# Shaping a minibinder against an Albugo mitochondrial glycoprotein

The target is a mitochondrial glycoprotein from Albugo, and the sequence used here may represent a single domain of it. Its modelled binding site spans strands, helices and neighbouring loops, where hydrophobic side chains lie among many acidic ones. The binder is a 72-residue minibinder that meets this surface with two helices.

Target sequence: MFRSATALLRVSRQLSATSIQSLRQTAAPKCLTQQRCSQFSSMPSLQAIFKREIVDEKGNCFESEAMQNLRTKLGKVFEIIEQPGSMKVELKGVMDKDHVHIYFNAQDTVESDDEWEDEEEEEFVDVADEEDEEETDELPAVRFIADISRGKEVLRFDCVASGNITIEKMRFIKDIDTVDDDEYTYEGPNFVDLEMDMQERLYEYLSDRFVDNDVGRFIAEYADLKEQKEYVSFLQNTAKFIK

Starting binder sequence: SEERRAKGEQAMERLLMLLRGETKKIKKKFKENLRNGMDPDEAEEEFREDLERLFEQIAKNMREIYEKYFLQ

Folding the sequences together gives this model.
Amino acid sequence: MFRSATALLRVSRQLSATSIQSLRQTAAPKCLTQQRCSQFSSMPSLQAIFKREIVDEKGNCFESEAMQNLRTKLGKVFEIIEQPGSMKVELKGVMDKDHVHIYFNAQDTVESDDEWEDEEEEEFVDVADEEDEEETDELPAVRFIADISRGKEVLRFDCVASGNITIEKMRFIKDIDTVDDDEYTYEGPNFVDLEMDMQERLYEYLSDRFVDNDVGRFIAEYADLKEQKEYVSFLQNTAKFIK
Amino acid sequence: SEERRAKGEQAMERLLMLLRGETKKIKKKFKENLRNGMDPDEAEEEFREDLERLFEQIAKNMREIYEKYFLQ
Repeated sequence: MFRSATALLRVSRQLSATSIQSLRQTAAPKCLTQQRCSQFSSMPSLQAIFKREIVDEKGNCFESEAMQNLRTKLGKVFEIIEQPGSMKVELKGVMDKDHVHIYFNAQDTVESDDEWEDEEEEEFVDVADEEDEEETDELPAVRFIADISRGKEVLRFDCVASGNITIEKMRFIKDIDTVDDDEYTYEGPNFVDLEMDMQERLYEYLSDRFVDNDVGRFIAEYADLKEQKEYVSFLQNTAKFIK
Repeated sequence: SEERRAKGEQAMERLLMLLRGETKKIKKKFKENLRNGMDPDEAEEEFREDLERLFEQIAKNMREIYEKYFLQ
């Protein structure tokens, strides 16, 4: 057990103070600003800059063969649903009379919580912690929902994808058509509070419905690719507009 | 066995991901409470209580995982 909240609070404050030091170490802006000061008439046009970026970023939008194989494997049991302009991705299937619905926002990562803290602390970003995170083989972590439905009843799992799956919370919804969440809604138990044999059987319950590490790996890897695809689309649409 | 150890390692990785994610949520809640005008001493007390409960549950789960997968 952590011995005191005061000690943990000091660690949080020290992480914030280290952020100032990290900003100083990242030093001056990129070299492009140094090159533009003497050549206004030779600066590339906004169109040329966008065209260059489109070419560069399209080179980064390839699915690996392993990812293509994973998509094909998942496609045998799920319909994968997405639309241009939306960060929402869904997998839907029917297994043994259960309707399985997995959905995520490709930008909903555990890491995005840190961005809010950094902004509130005036960019006291802890680069040392970022370097440690890079050195610790940090897995990308994307939040998703897995709904198991039978009629109007839904068993909802709040999960994290990071190369495997982790259940954070689970909740039972007696009637999905009338559910109306507010600040007083019981959102179910924290998963860590359940007895361990229940936790294990619930992971098996999901795995029997193909909500397993293949889904976890797909979500974690595809979220980044989806964002890249949408960024290329943004560049293309903006370049066309400003033309 | 090798399969048993692999299951224990996976369970530990899941537990660590929970700890990481829940700690960040508790820190965010603490900062929101301060921004919303909660008394700083009250906000610190709530933050400490949230972390103590979380770490107690994490420690319980960790011990159970160790006993099931690494001692047997």

All structures and binding effects described here are computed, and would need to be confirmed by experiment. Each round mutates the working design, the best binder found up to that point, and is judged against it.

## The helix 2 face and the acidic loop

In round 1, the Gln10→Ser/Asn61→Asp variant is predicted to lose much of its affinity for the target. In the starting binder, Asn61 on helix 2 rests against target Val192 and hydrogen-bonds to its backbone and to target Gln199, while Gln10 on helix 1 only grazes target Asn213. The variant cannot be placed reliably on the target. Aspartate lacks asparagine's hydrogen-bond donor and brings negative charge to an acidic surface, which is a plausible cause, although the two mutations are not tested separately. Both are discarded.

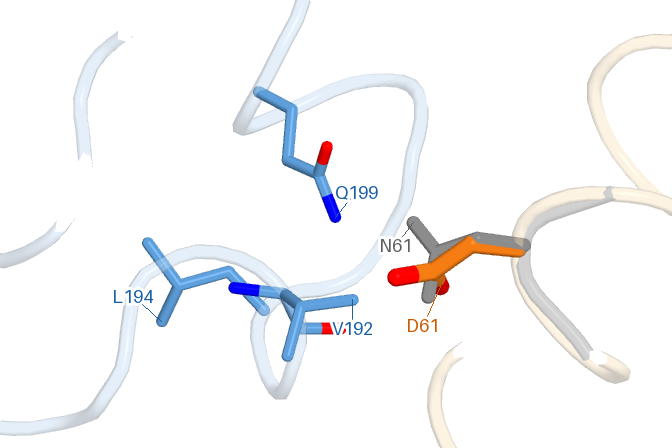
Binder Asn61→Asp, overlaid on the earlier pose near target Val192, Leu194 and Gln199, with the old side chain gray, the new one orange and target residues blue. Throughout, dashed lines are the polar contacts of just the one model drawn; the description keeps to bonds found in a majority of the models.

In round 2, Lys31→Arg appears to have no real effect on predicted binding. Binder Lys31 forms a salt bridge with target Glu121; in a shifted pose, the arginine lies against target Glu117 and pairs with it instead. Exchanging one acidic partner for another is probably an even trade, and the working design keeps its lysine.

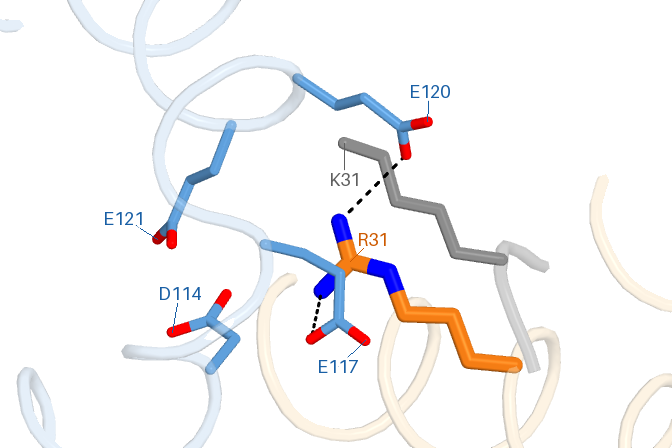
Binder Lys31→Arg beside target Asp114, Glu117, Glu120 and Glu121.

For round 3, the model says that Gln57→Tyr greatly weakens the interface. Binder Gln57 sits against target Val192 and Asp193, and with tyrosine there the model finds no dependable binding arrangement. A rigid aromatic ring may be too bulky for a space that accommodates a flexible amide. Gln57 stays.

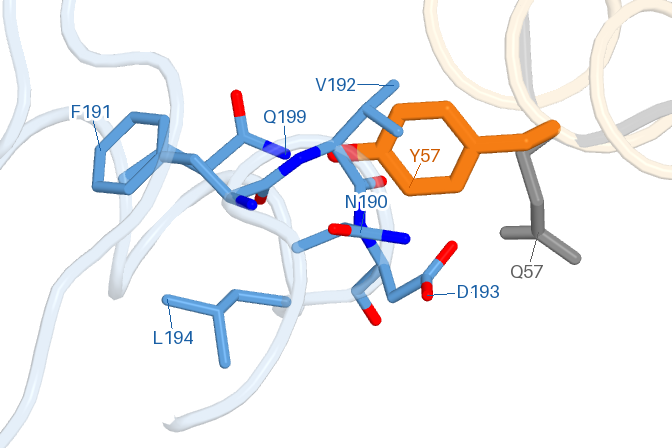
Binder Gln57→Tyr, overlaid on the earlier pose, with target Asn190 through Leu194 and Gln199.

## The target helix around Met196 and Tyr203

Relative to the working design, Ala11→Met/Ile65→Leu in round 4 yields a better predicted binder. Binder Ala11 has no consistent partner, whereas methionine reaches target Glu200 and Tyr203. At binder position 65, a marginal contact with target Met196 gives way to an equally light one with Glu200.

The pose also moves. Binder Gln10 gains hydrogen bonds to target Asn164 and Asn213, and binder Leu15 settles against target Met196. In exchange, binder Met17, Lys25 and Asn61 lose their respective links to target Ala141, Glu168 and the Val192 backbone. Added burial by the longer methionine is a reasonable explanation for the gain, but the credit belongs to the pair, and both mutations are carried forward.

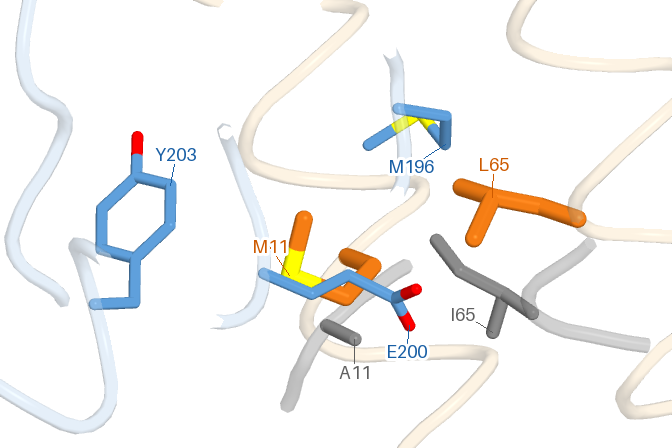
Binder Ala11→Met/Ile65→Leu with target Met196, Glu200 and Tyr203.

In round 5, our model suggests that Leu15→Gln enhances recognition of the target. The binder trades leucine's hydrophobic contact with target Met196 for a hydrogen bond to target Gln199. As the pose adjusts, binder Arg14 gains a hydrogen bond to target Asn164, and binder Asn61 recovers its bond to the backbone of target Val192. A polar group with a suitable partner may align the helices better than the leucine does. Gln15 joins the working design.

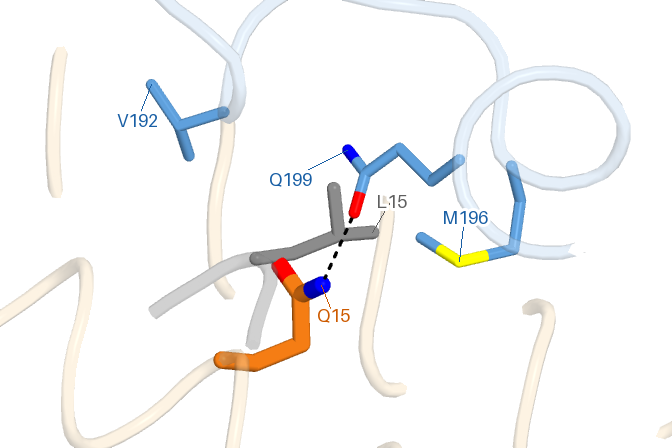
Binder Leu15→Gln with target Val192, Met196 and Gln199.

## The strand around Ile165

The Arg14→Glu/Leu34→Arg variant of round 6 is expected to suffer a large loss of affinity. Binder Arg14 hydrogen-bonds to target Asn164 and the backbone of Ile165 while lying against Tyr203; binder Leu34 has no persistent target contact. No trustworthy pose emerges for the variant. The charge reversal is the likelier cause, since glutamate cannot donate arginine's hydrogen bonds, though an effect from position 34 cannot be excluded. Neither mutation is kept.

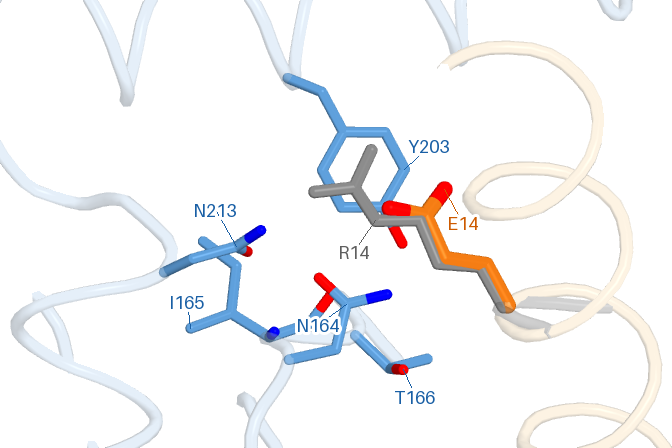
Binder Arg14→Glu, overlaid on the earlier pose near target Asn164, Ile165 and Tyr203.

In round 7, Gln10→Thr appears to leave computed binding about the same. Binder Gln10 hydrogen-bonds to target Asn164 and Asn213, while the shorter threonine merely brushes Asn164. Those bonds may bring little net benefit, as often happens when water can satisfy the same groups. The working design is unchanged.

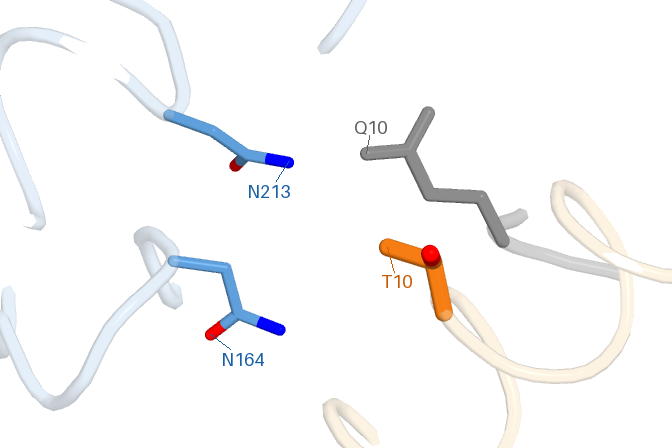
Binder Gln10→Thr with target Asn164 and Asn213.

## The charged margins

According to the model, Arg20→Gln in round 8 leaves the interface about as strong as before. Binder Arg20 forms a salt bridge with target Glu138, and glutamine finds no lasting partner. An ion pair with a loop may barely repay the cost of ordering and desolvating its side chains. Arg20 is retained.

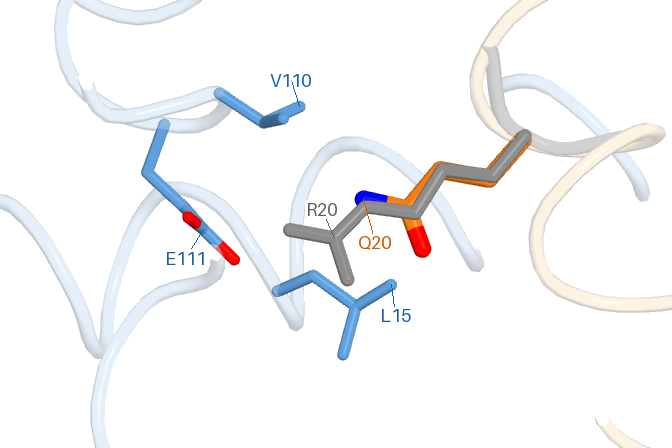
Binder Arg20→Gln, with the old binder overlaid on the new pose, near target Leu15, Val110 and Glu111.

Compared with the working design, Lys60→Glu in round 9 gives an equivalent binder in the prediction. Binder Lys60 only skims target Glu195, and the glutamate makes no regular contact. The position seems too peripheral for even a charge reversal to matter, and the mutation is not adopted.

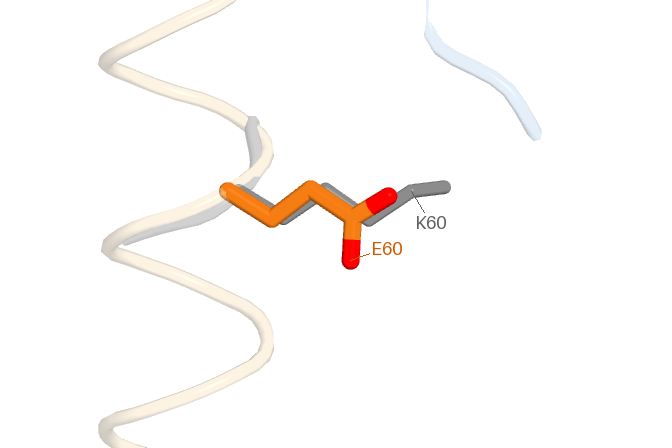
Binder Lys60→Glu, with the old binder overlaid on the new pose and no target residue close enough to draw.

For round 10, our model suggests that Glu13→Asp/Glu22→Gln does not appreciably affect recognition. Either acid at binder position 13 makes only glancing contact with target Asn164. Binder Glu22 leans on target Val192, whereas glutamine just reaches target Asn190. Neither position seems to contribute much in this pose, unless their effects cancel, and both glutamates remain.

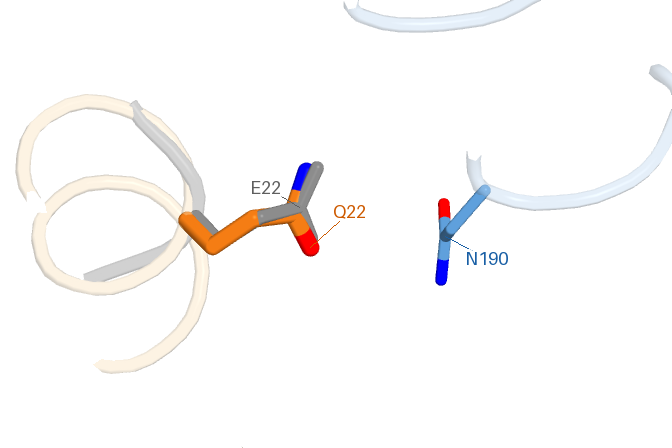
Binder Glu22→Gln near target Asn190, with the old binder overlaid on the new pose.

## The strand surface and positions away from it

In round 11, the Gly21→Ile/Phe55→Glu variant is predicted to gain affinity for the target. Binder Gly21, lacking a side chain, scarcely meets target Glu168, but isoleucine fits against both Val160 and Glu168 on the target's strands. Neither residue at binder position 55 engages the target steadily.

In the shifted pose, binder Lys25 lies along target Glu168 and regains its salt bridge. Binder Leu18 loses contact with that glutamate, and binder Glu22 comes close to its like charge. Filling the space left by glycine probably helps, as may replacing a residue that destabilises helices, but Glu55 could also act through the binder's fold. Both mutations enter the working design.

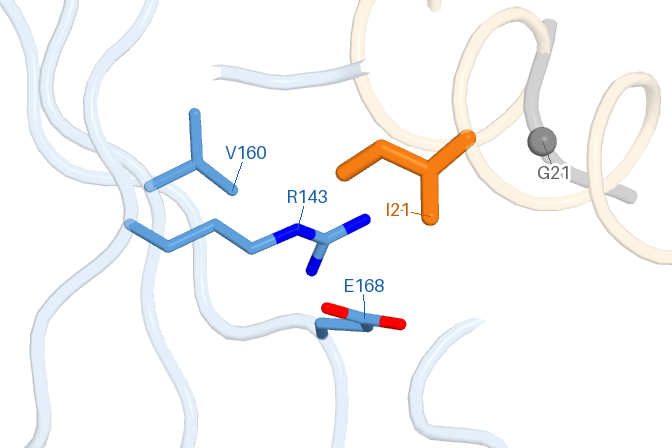
Binder Gly21→Ile with target Arg143, Val160 and Glu168.

In round 12, Arg14→Trp/Glu22→Ala appears to impair modelled binding severely. Like the arginine, binder Trp14 hydrogen-bonds to the backbone of target Ile165 and contacts Tyr203, while binder Ala22 removes a like charge near target Glu168. These local contacts do not explain the loss.

The pose changes, however. Binder Gln10 loses its bond to target Asn213, binder Met11 leaves target Tyr203, and binder Arg20 releases the backbone of target Leu139. Binder Gln15 and Lys28 gain contacts with target Met196 and Glu117 respectively, but binder Glu32 also approaches that acidic residue. The bulky indole may be pushing helix 1 out of its preferred position. The pair is rejected.

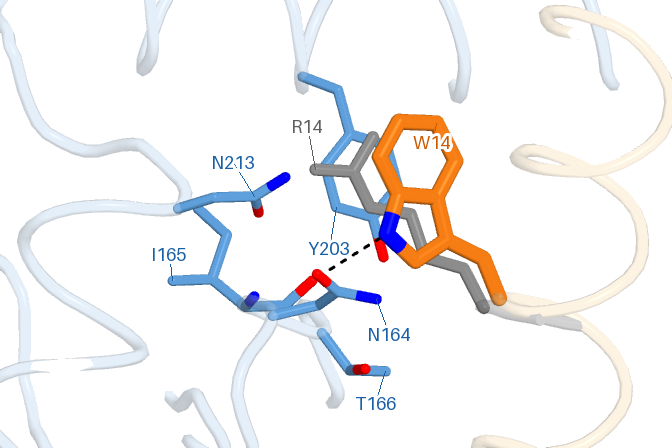
Binder Arg14→Trp with target Asn164, Ile165, Thr166, Tyr203 and Asn213.

The model indicates that Phe47→Ile, in round 13, leaves the interface essentially intact. Neither side chain at this helix 2 position holds a stable contact with the target in the current pose. Binder Arg20 loses its packing against target Glu138, apparently at little cost, and the working design keeps Phe47.

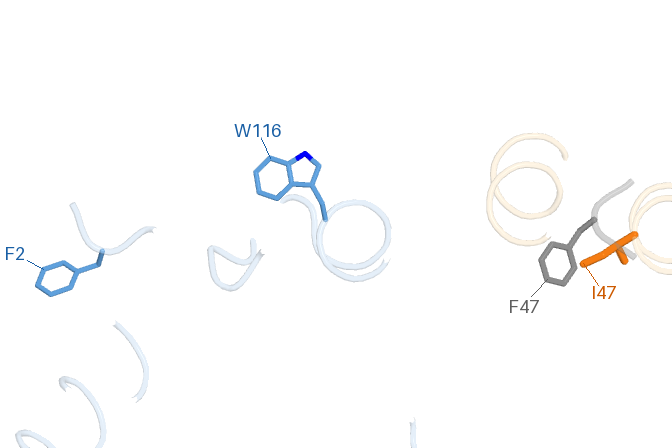
Binder Phe47→Ile with target Phe2 and Trp116.

Relative to the working design, Arg14→Lys/Met17→Lys in round 14 makes a poorer predicted binder. Binder Lys14 preserves the contacts with target Ile165 and Tyr203. At binder position 17, methionine's packing against target Val160 and Thr166 is replaced by hydrogen bonds to Ser162 and Asn164. The pose shifts, bringing binder Gln15 against target Met196, while binder Gln10 loses its bond to target Asn213. Binder Arg20 also gives up its packing with target Glu138 and its bond to the Leu139 backbone. Reduced hydrophobic cover on the strands may explain the decline, though either lysine could contribute. Neither is kept.

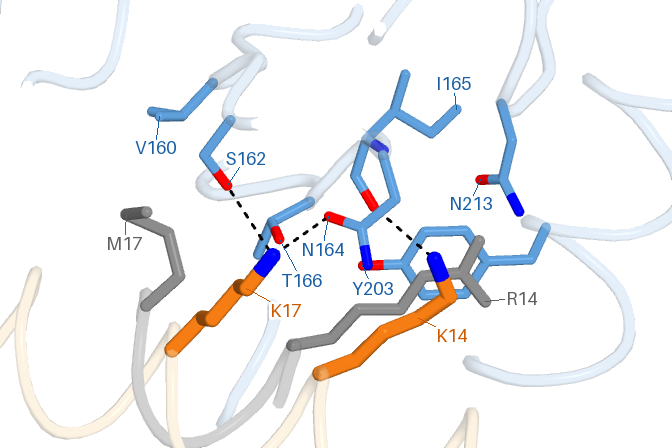
Binder Arg14→Lys/Met17→Lys with target Val160, Ser162, Asn164, Ile165, Thr166 and Tyr203.

In round 15, our model suggests that Phe30→Leu/Glu44→Asp makes little difference to recognition. Neither binder position has a sustained target contact before or after mutation. The salt bridge between binder Lys7 and target Glu204 disappears without an evident penalty, and the working design stands.

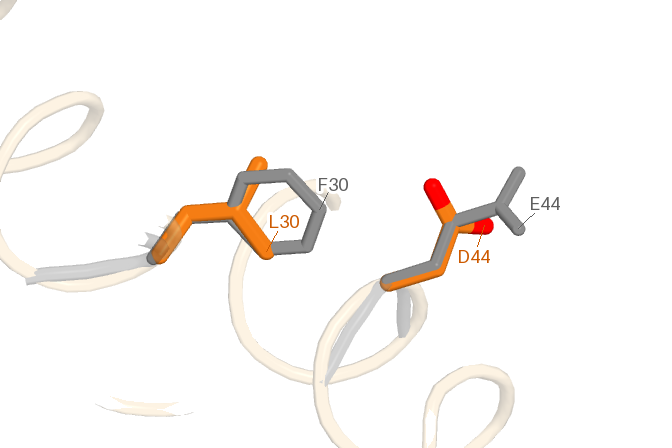
Binder Phe30→Leu/Glu44→Asp, with the old binder overlaid on the new pose and no target residue close enough to draw.

## The interface as a whole

The best design overall comes from round 11 and carries Ala11→Met/Leu15→Gln/Gly21→Ile/Phe55→Glu/Ile65→Leu. It is predicted to bind far better than the starting design, with a confidently modelled interface.

Final binder sequence: SEERRAKGEQMMERQLMLLRIETKKIKKKFKENLRNGMDPDEAEEEFREDLERLEEQIAKNMRELYEKYFLQ

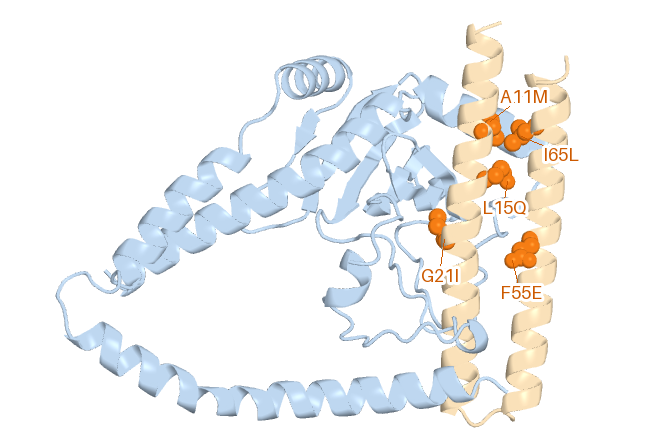
The whole final complex, with the target pale blue, the binder pale orange and the side chains that differ from the start as orange spheres.

The predictions favor a binder whose helix 1 combines hydrophobic packing with well-placed hydrogen bonds. Binder Met17, Leu18 and Ile21 together cover target Val160, Thr166, Glu168 and Val192, while binder Met11 reaches target Glu200 and Tyr203. Glutamine at binder position 15, bonded to target Gln199, is the only gain traced to a single mutation. Arginine is preferred at binder position 14, against target Ile165 and Tyr203: every variant replacing it fares worse, although each also carries a second mutation.

On helix 2, the predictions favor the neutral amides Gln57 and Asn61 beside target Val192. Binder Ile58 and Leu65 add packing against target Val192 and Met196, and binder Lys68 and Tyr69 engage target Glu200. The substitutions tried at binder positions 20, 31, 47 and 60 make little difference. The changes to avoid are tyrosine at binder position 57 and, with the caution owed to paired mutations, an acid at 14 or 61, tryptophan or lysine at 14, and lysine in place of the hydrophobic side chain at 17.